A tyrosine on one of the target's strands is the landmark of this site, with helices on either side that carry both greasy and charged side chains. The target is D,D-heptose 1,7-bisphosphate phosphatase from a Gammaproteobacteria bacterium, and the binder is a 67-residue minibinder. All structures and effects on binding here were computed, and none was measured.

Target: MYRLVLLDRDGVINHRPPPGPDGDPGNYIKTPAEWRPIAGGPEAVAALNARGCVVAVCTNQSAVGRGIMSAEDLAAVHRHMDAALRAAGARLDGVYVCPHRPEDACGCRKPRPGMLHAAMRDFGIAAQETCFVGDSQRDMDAALAAGCEPILVRTGYGAEAEPAARAAGVQRVYDDLAAAARELAG

Starting binder: MIILIFQFKDYYIIIEVDDDNKIKVKSNHKKIEKYVKSLFGNGYYEDLGEVLSKISDERLKKVVESQ

Here is the predicted structure of the unmutated complex.
């Protein structure tokens, strides 16, 4: 069983935003009101906590690097997320954010494994004891590059990503975070 | 650059670590900001894992309630 459970945020814990208006990509959660939990998501985190797993988020948030929102704006969204998690008896042990645009060519933006490596180093837990739950091919590639178990959920982009993810060797696919957590905490 | 975000009650802590391991700490609480900055010595990250063990609800509660 895994000691470190890493989670994507969007499409895993919360719903992805709808497409934005003209000139705005609309794939960003910019305010607390736009953050809406996927049913069962906060309770899933609580179940992982109760099992004794370290649970942390690794999320790409290029809205910050693009100047669309500040790190303080993102912190306000995360305060809202934290309140929803606490209401379900859950907590996050860490939240790792890559603020970069793809063109910045950083090492931390998924599919590169930099945030996953940072979390493993910071918690002192090896890749063989770590999984990453995501909703996209980018997430699966980051997990594979980090040497940890890739887990796909069908929420968000996951249903669309499933054929490619399975072709890349992803074996664990679940309908949502709650389903994944029942297996990981069982 | 990686950003770490922590929440404690109504307070946020943002730790930005640039590619040269230089740290910038921001918080909406001055005592918390000063405490977290102090964990990084000369403003450079050398062992973020050790620092993370010192950012706990219990320790931050003491920081807020000090003086």
């Amino acid at each position: 069983m895994y000691r470190l459970v890493l989670l994507d945020r969007d499409g895993v814990i919360n719903h992805r935003p709808p497409p934005g208006p003209d000139g705005d990509p609309g794939n960003y959660i910019k305010t607390p009101a736009e953050w809406r939990p996927i049913a069962g998501g906060p309770e899933a985190v609580a179940a992982l906590n109760a099992r004794g797993c370290v649970v942390a988020v690794c999320t790409n948030q290029s809205a910050v690097g693009r100047g669309i929102m500040s790190a303080e704006d993102l912190a306000a969204v995360h305060r809202h997320m934290d309140a929803a998690l606490r209401a379900a008896g859950a907590r996050l042990d860490g939240v790792y954010v890559c603020p970069h645009r793809p063109e910045d060519a950083c090492g931390c933006r998924k599919p590169r494994p930099g945030m996953l490596h940072a979390a493993m180093r910071d918690f002192g837990i090896a890749a063989q004891e770590t999984c990453f739950v995501g909703d996209s091919q980018r997430d699966m590639d980051a997990a594979l590059a980090a040497g940890c178990e890739p887990i796909l959920v069908r929420t968000g982009y996951g249903a669309e990503a499933e054929p490619a993810a399975r072709a890349a060797g992803v074996q664990r696919v679940y309908d949502d975070l709650a389903a994944a957590a029942r297996e990981l905490a069982g | 650059m990686i950003i770490l975000i922590f929440q404690f009650k109504d307070y946020y802590i943002i730790i930005e670590v640039d590619d040269d391991n230089k740290i910038k700490v921001k918080s909406n609480h001055k005592k918390i900001e000063k405490y977290v900055k102090s964990l990084f010595g000369n403003g450079y990250y050398e062992d973020l894992g050790e620092v993370l063990s010192k950012i706990s609800d219990e320790r931050l509660k003491k920081v807020v309630e000090s003086q």

In the starting model, the binder's first strand paired with target V95 and V97, on either side of that tyrosine, Y96. Its second strand lay against the target helix bearing A71, E72 and A75. Each step was compared with the working design, the best one up to that point.

Step 1 was L4→K, at a first-strand leucine that rested on target Y96. It underperformed in silico. The lysine kept that packing, hydrogen-bonded to Y96 and formed a salt bridge with target D122, so the contacts do not explain the drop.

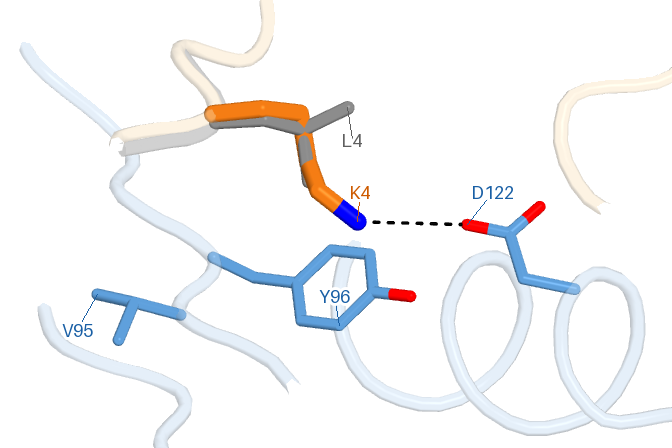
L4→K beside target V95, Y96 and D122, with the old side chain gray, the new one orange and target residues blue. The close-ups each come from a single predicted structure, whose polar contacts are dashed; the text counts only contacts that most of the models share.

Step 2 tried I3→A + K9→E. Binder I3 made a backbone hydrogen bond with target V97 and packed against P99, while loop residue K9 only grazed target R79. The pair underperformed badly in silico, leaving no reliable binding mode. Alanine may have removed support for the strand pairing, but the effects were not separated.

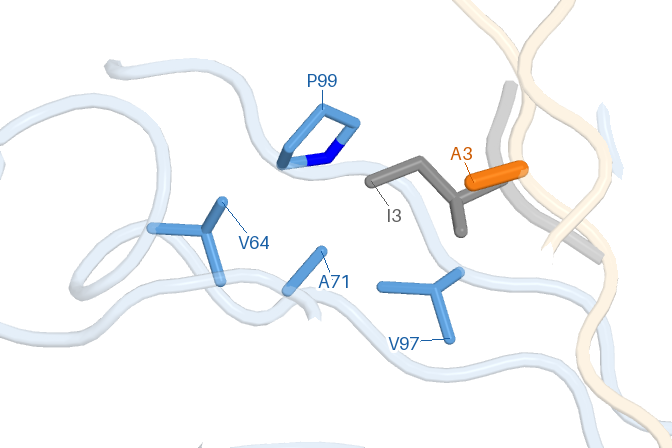
I3→A, overlaid on the earlier pose, with target V64, A71, V97 and P99.

Step 3 was Q7→Y + K9→Y. First-strand Q7 lay against target H78, R79 and D82, and K9 brushed R79. This was expected to hurt greatly, and the binder could not be placed with confidence. Two bulky rings may have crowded the target helix.

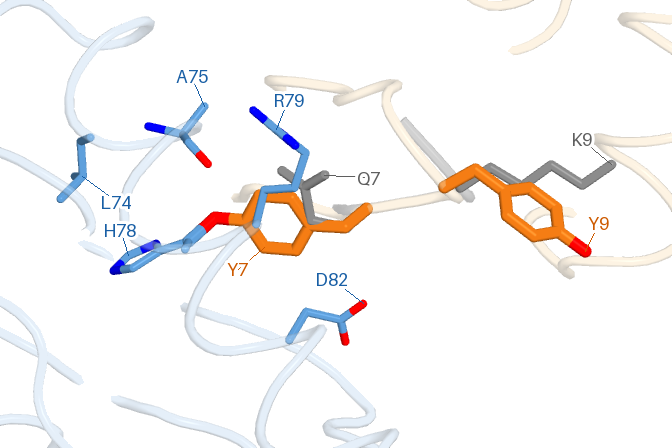
Q7→Y + K9→Y near target H78, R79 and D82.

Step 4 combined I3→A + I14→V, trimming the residue on target P99 and a second-strand residue that covered target A71, E72 and A75. The variant underperformed severely in silico, with no dependable pose. Both failures involving I3→A make it a suspect, though it was never tried alone.

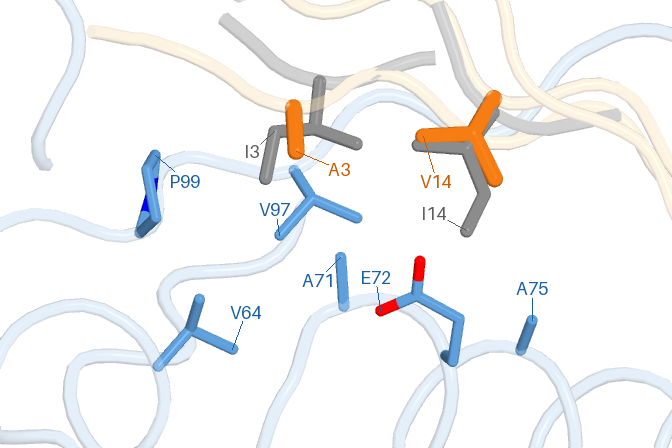
I3→A + I14→V, overlaid on the earlier pose, with target A71, E72, A75, V97 and P99.

In step 5, I2→A + I5→L, binder I2 had touched target Y96 and C108, while I5 packed against L74, A75 and V97 and paired its backbone with V95. A large loss was predicted, and the docking became uncertain. Isoleucine's branched side chain favors strands, so these swaps may have cost both packing and strand stability.

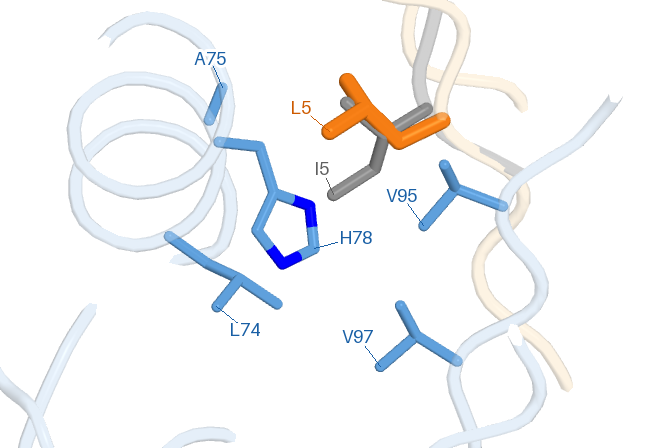
I5→L, overlaid on the earlier pose, among target L74, A75, H78, V95 and V97.

Step 6, L4→G, removed the side chain lying on target Y96. It was expected to hurt badly, and no convincing complex emerged. Glycine offers the ring no side chain to pack against and probably loosened the pairing strand too.

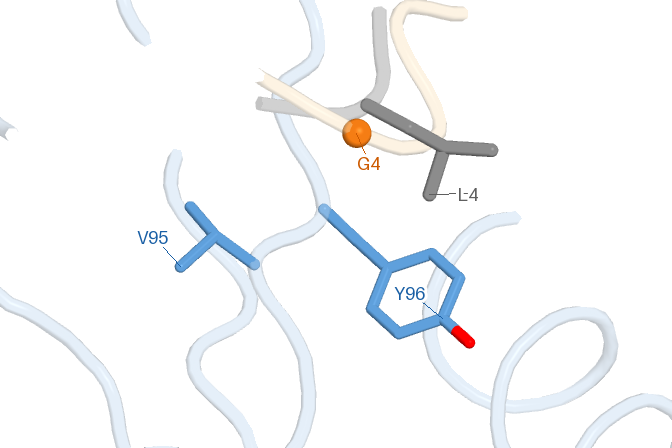
L4→G next to target V95 and Y96.

Step 7 changed the second strand with Y12→I + I14→E. Both old residues rested on target E72 and A75, and I14 also reached A71. The result underperformed heavily in silico and lacked a trustworthy pose. A carboxylate facing two alanines and a glutamate is a plausible cause, as is the lost aromatic ring.

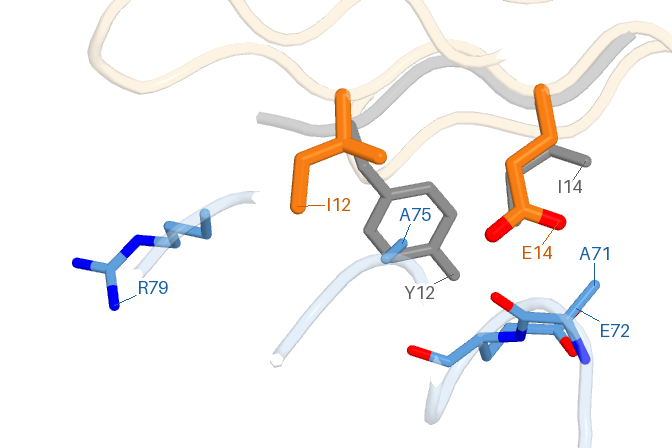
Y12→I + I14→E, overlaid on the earlier pose, with target A71, E72, A75 and R79.

Step 8 was L4→I, again at the leucine on target Y96. It came out about level in silico and was not kept. Isoleucine packed on the same ring, suggesting that either hydrophobic shape serves.

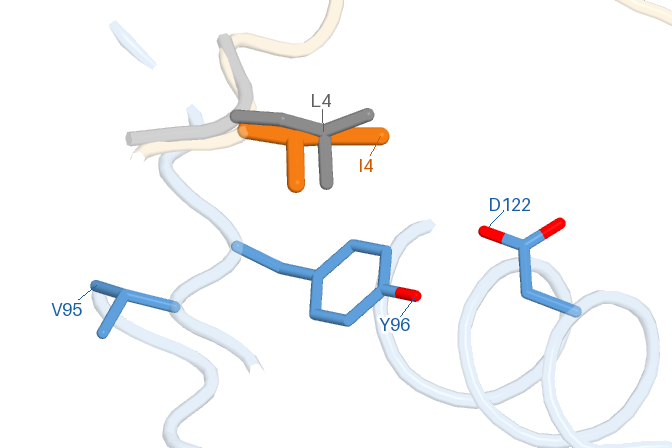
L4→I with target V95, Y96 and D122.

Step 9, L48→F, altered a residue in the binder's second helix that leaned on target D122. It outperformed the start in silico and became the working design. Phenylalanine touched the same residue, and its larger, flatter surface may have filled the space better.

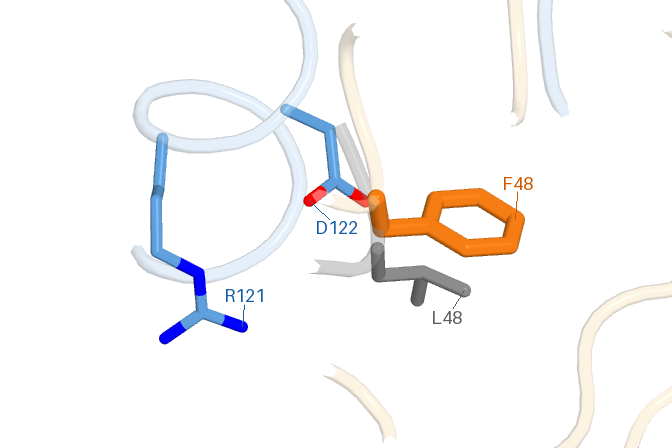
L48→F beside target R121 and D122.

Step 10 tried F6→W, at a first-strand residue in marginal contact with target D93. The mutation was expected to hurt. Tryptophan found no lasting partner, and binder I2 lost its contact with target M115, so the larger ring may have nudged the strand.

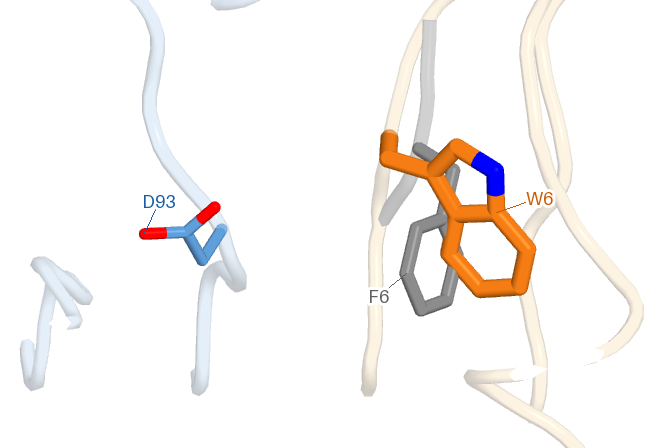
F6→W near target D93.

Step 11 was Q7→E, where glutamine lay against target R79 and D82. Binding was predicted to be about unchanged, and the mutation was dropped. Glutamate made no stable contact and the binder shifted. Binder M1 traded its backbone hydrogen bond to target H100 for packing on M115 and A118, while I2 left C108 and M115 and paired with V97. The gains and losses may have cancelled.

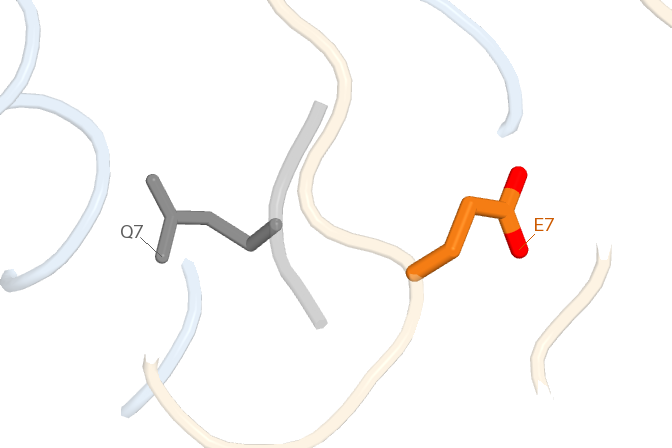
Q7→E, with the old binder overlaid on the new pose and no target residue near enough to draw.

Step 12, Y45→E, replaced a loop tyrosine that hydrogen-bonded to target D122. It underperformed in silico. Glutamate had no persistent contact, and its charge may have been unwelcome near the aspartate.

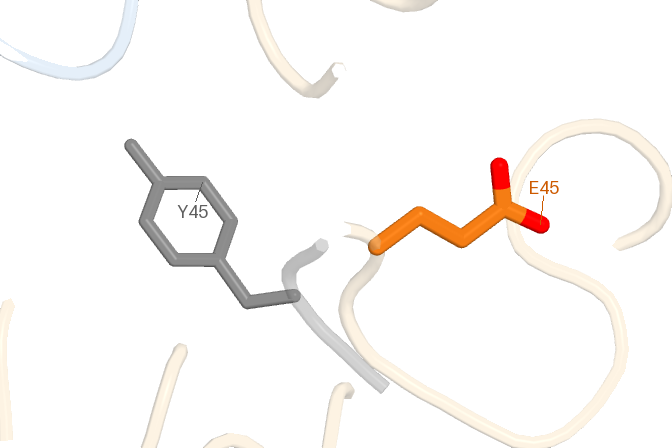
Y45→E, with the old binder overlaid on the new pose and no target residue in range.

Step 13 replaced the same hydrogen-bonding tyrosine through Y45→N. This was expected to make little difference and was not adopted. Asparagine also failed to engage, and binder M1 lost its bond to target H100, but binder Y44 took over the hydrogen bond to D122. That substitute, and the lack of negative charge, may explain why asparagine was tolerated.

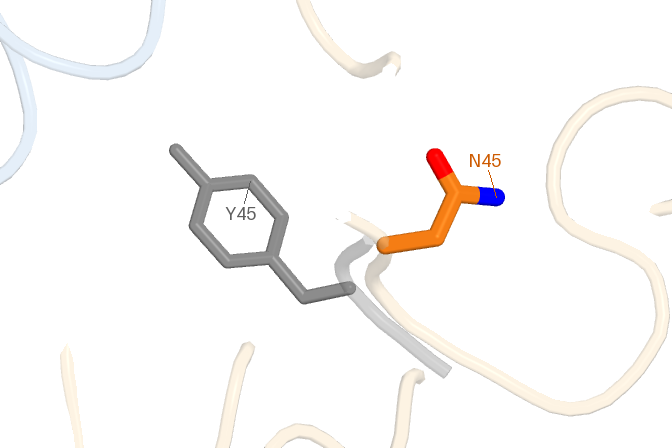
Y45→N, with the old binder overlaid on the new pose and no target residue in range.

Step 14 was L4→K + D57→E. L4 sat on target Y96, and D57, in the binder's third helix, formed a salt bridge with target R86. The pair outperformed the working design in silico, and both mutations were carried forward. K4 packed on Y96 and bridged to D122, E57 kept the R86 bridge, and binder I2 gained contact with Y96. Since L4→K alone had underperformed, the gain may reflect glutamate's longer reach, the presence of F48, or the combination.

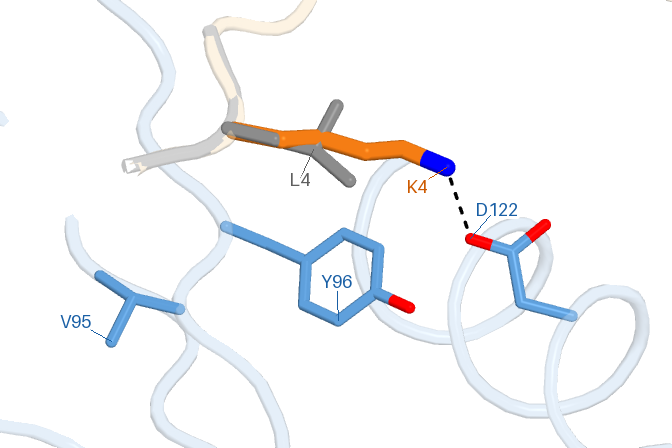
L4→K with target V95, Y96 and D122.

Step 15, K26→Q, neutralized a third-strand lysine that formed a salt bridge with target E72. It was expected to hurt substantially. Glutamine held no contact, and the damage spread: binder I2 left Y96, I5 left A75, and Q7 lost a hydrogen bond to the A75 backbone. The charge pair probably helped seat the whole sheet.

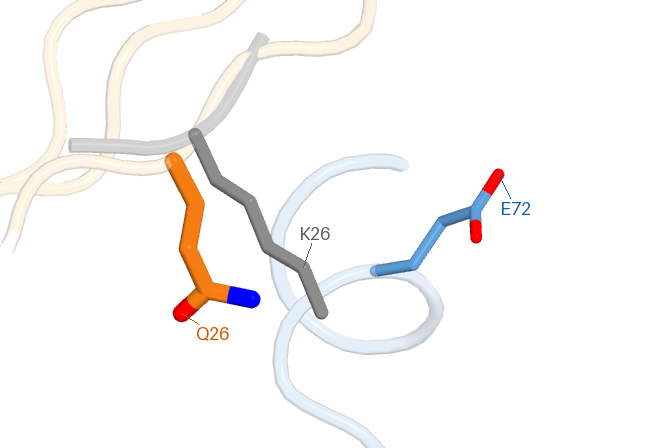
K26→Q opposite target E72.

Step 16 tried F6→Y + Q7→N. F6 had no consistent target contact, while Q7 bonded to the backbone of target A75 and lay against H78, R79 and D82. The variant outperformed in silico and became the working design. Y6 stayed off the target, N7 packed on R79 and hydrogen-bonded to D82, and binder I5 gained contact with H78. The shorter amide may have let the strand settle, though neither mutation was isolated.

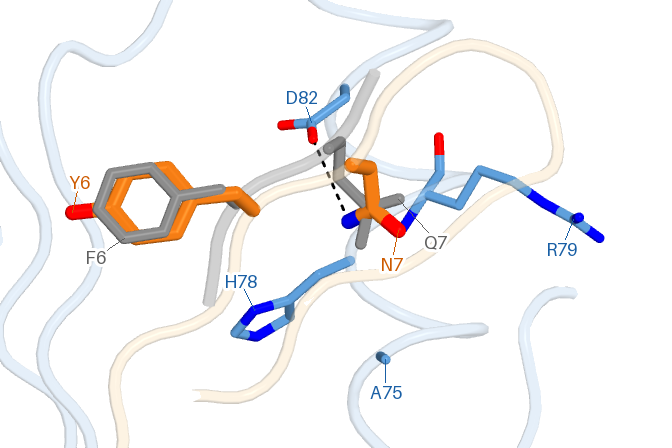
F6→Y + Q7→N with target A75, H78, R79 and D82.

Step 17 was N7→A + G41→P, changing the asparagine on target R79 and D82 and a loop glycine with no regular contact. It ran about even in silico and was not kept. A7 packed on H78 and R79, while P41 made no lasting contact. The binder's K9 backbone bonded to D82 and Y12 reached R79, perhaps offsetting the lost hydrogen bond.

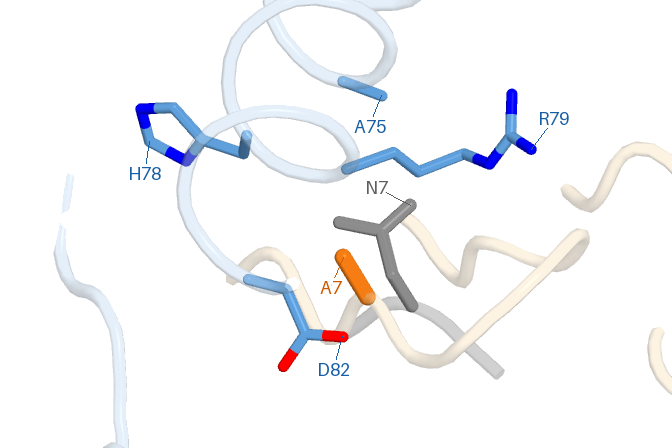
N7→A with target A75, H78, R79 and D82.

The best design was the one from step 16, carrying L4→K + F6→Y + Q7→N + L48→F + D57→E. It far outperformed the start in silico, with a confidently modelled interface.

Final binder: MIIKIYNFKDYYIIIEVDDDNKIKVKSNHKKIEKYVKSLFGNGYYEDFGEVLSKISEERLKKVVESQ

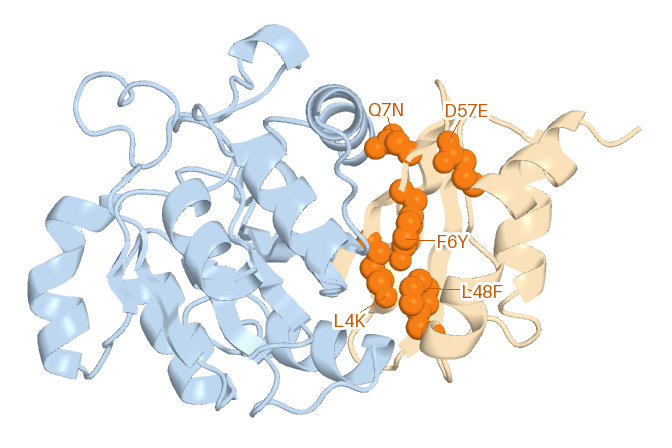
The final complex, with the target pale blue, the binder pale orange and side chains changed from the start shown as orange spheres.

For this target, the predictions favor a binder strand paired with target V97 and lined with hydrophobic side chains: I2 on Y96, C108 and M115, I3 on P99, and I5 on L74, A75 and H78. Binder position 4 needs a side chain that covers Y96. Leucine and isoleucine were comparable, while lysine came out ahead only alongside F48 and E57. Binder Y12 and I14 are best left covering the target helix around A75.

Around that core, the predictions favor complementary charges, above all binder K26 against target E72, with D10 against R79 and E57 against R86. Target D122 suits an aromatic at binder position 48 and a hydrogen-bond donor such as Y45, with L52 also reaching target F123. Position 7 tolerated several small or medium side chains. Avoid glycine at 4, tryptophan at 6, glutamate at 45 and neutralizing K26. On the weaker evidence of paired mutations, also avoid trimming the strand isoleucines, placing an acid at 14, or putting tyrosines at both 7 and 9.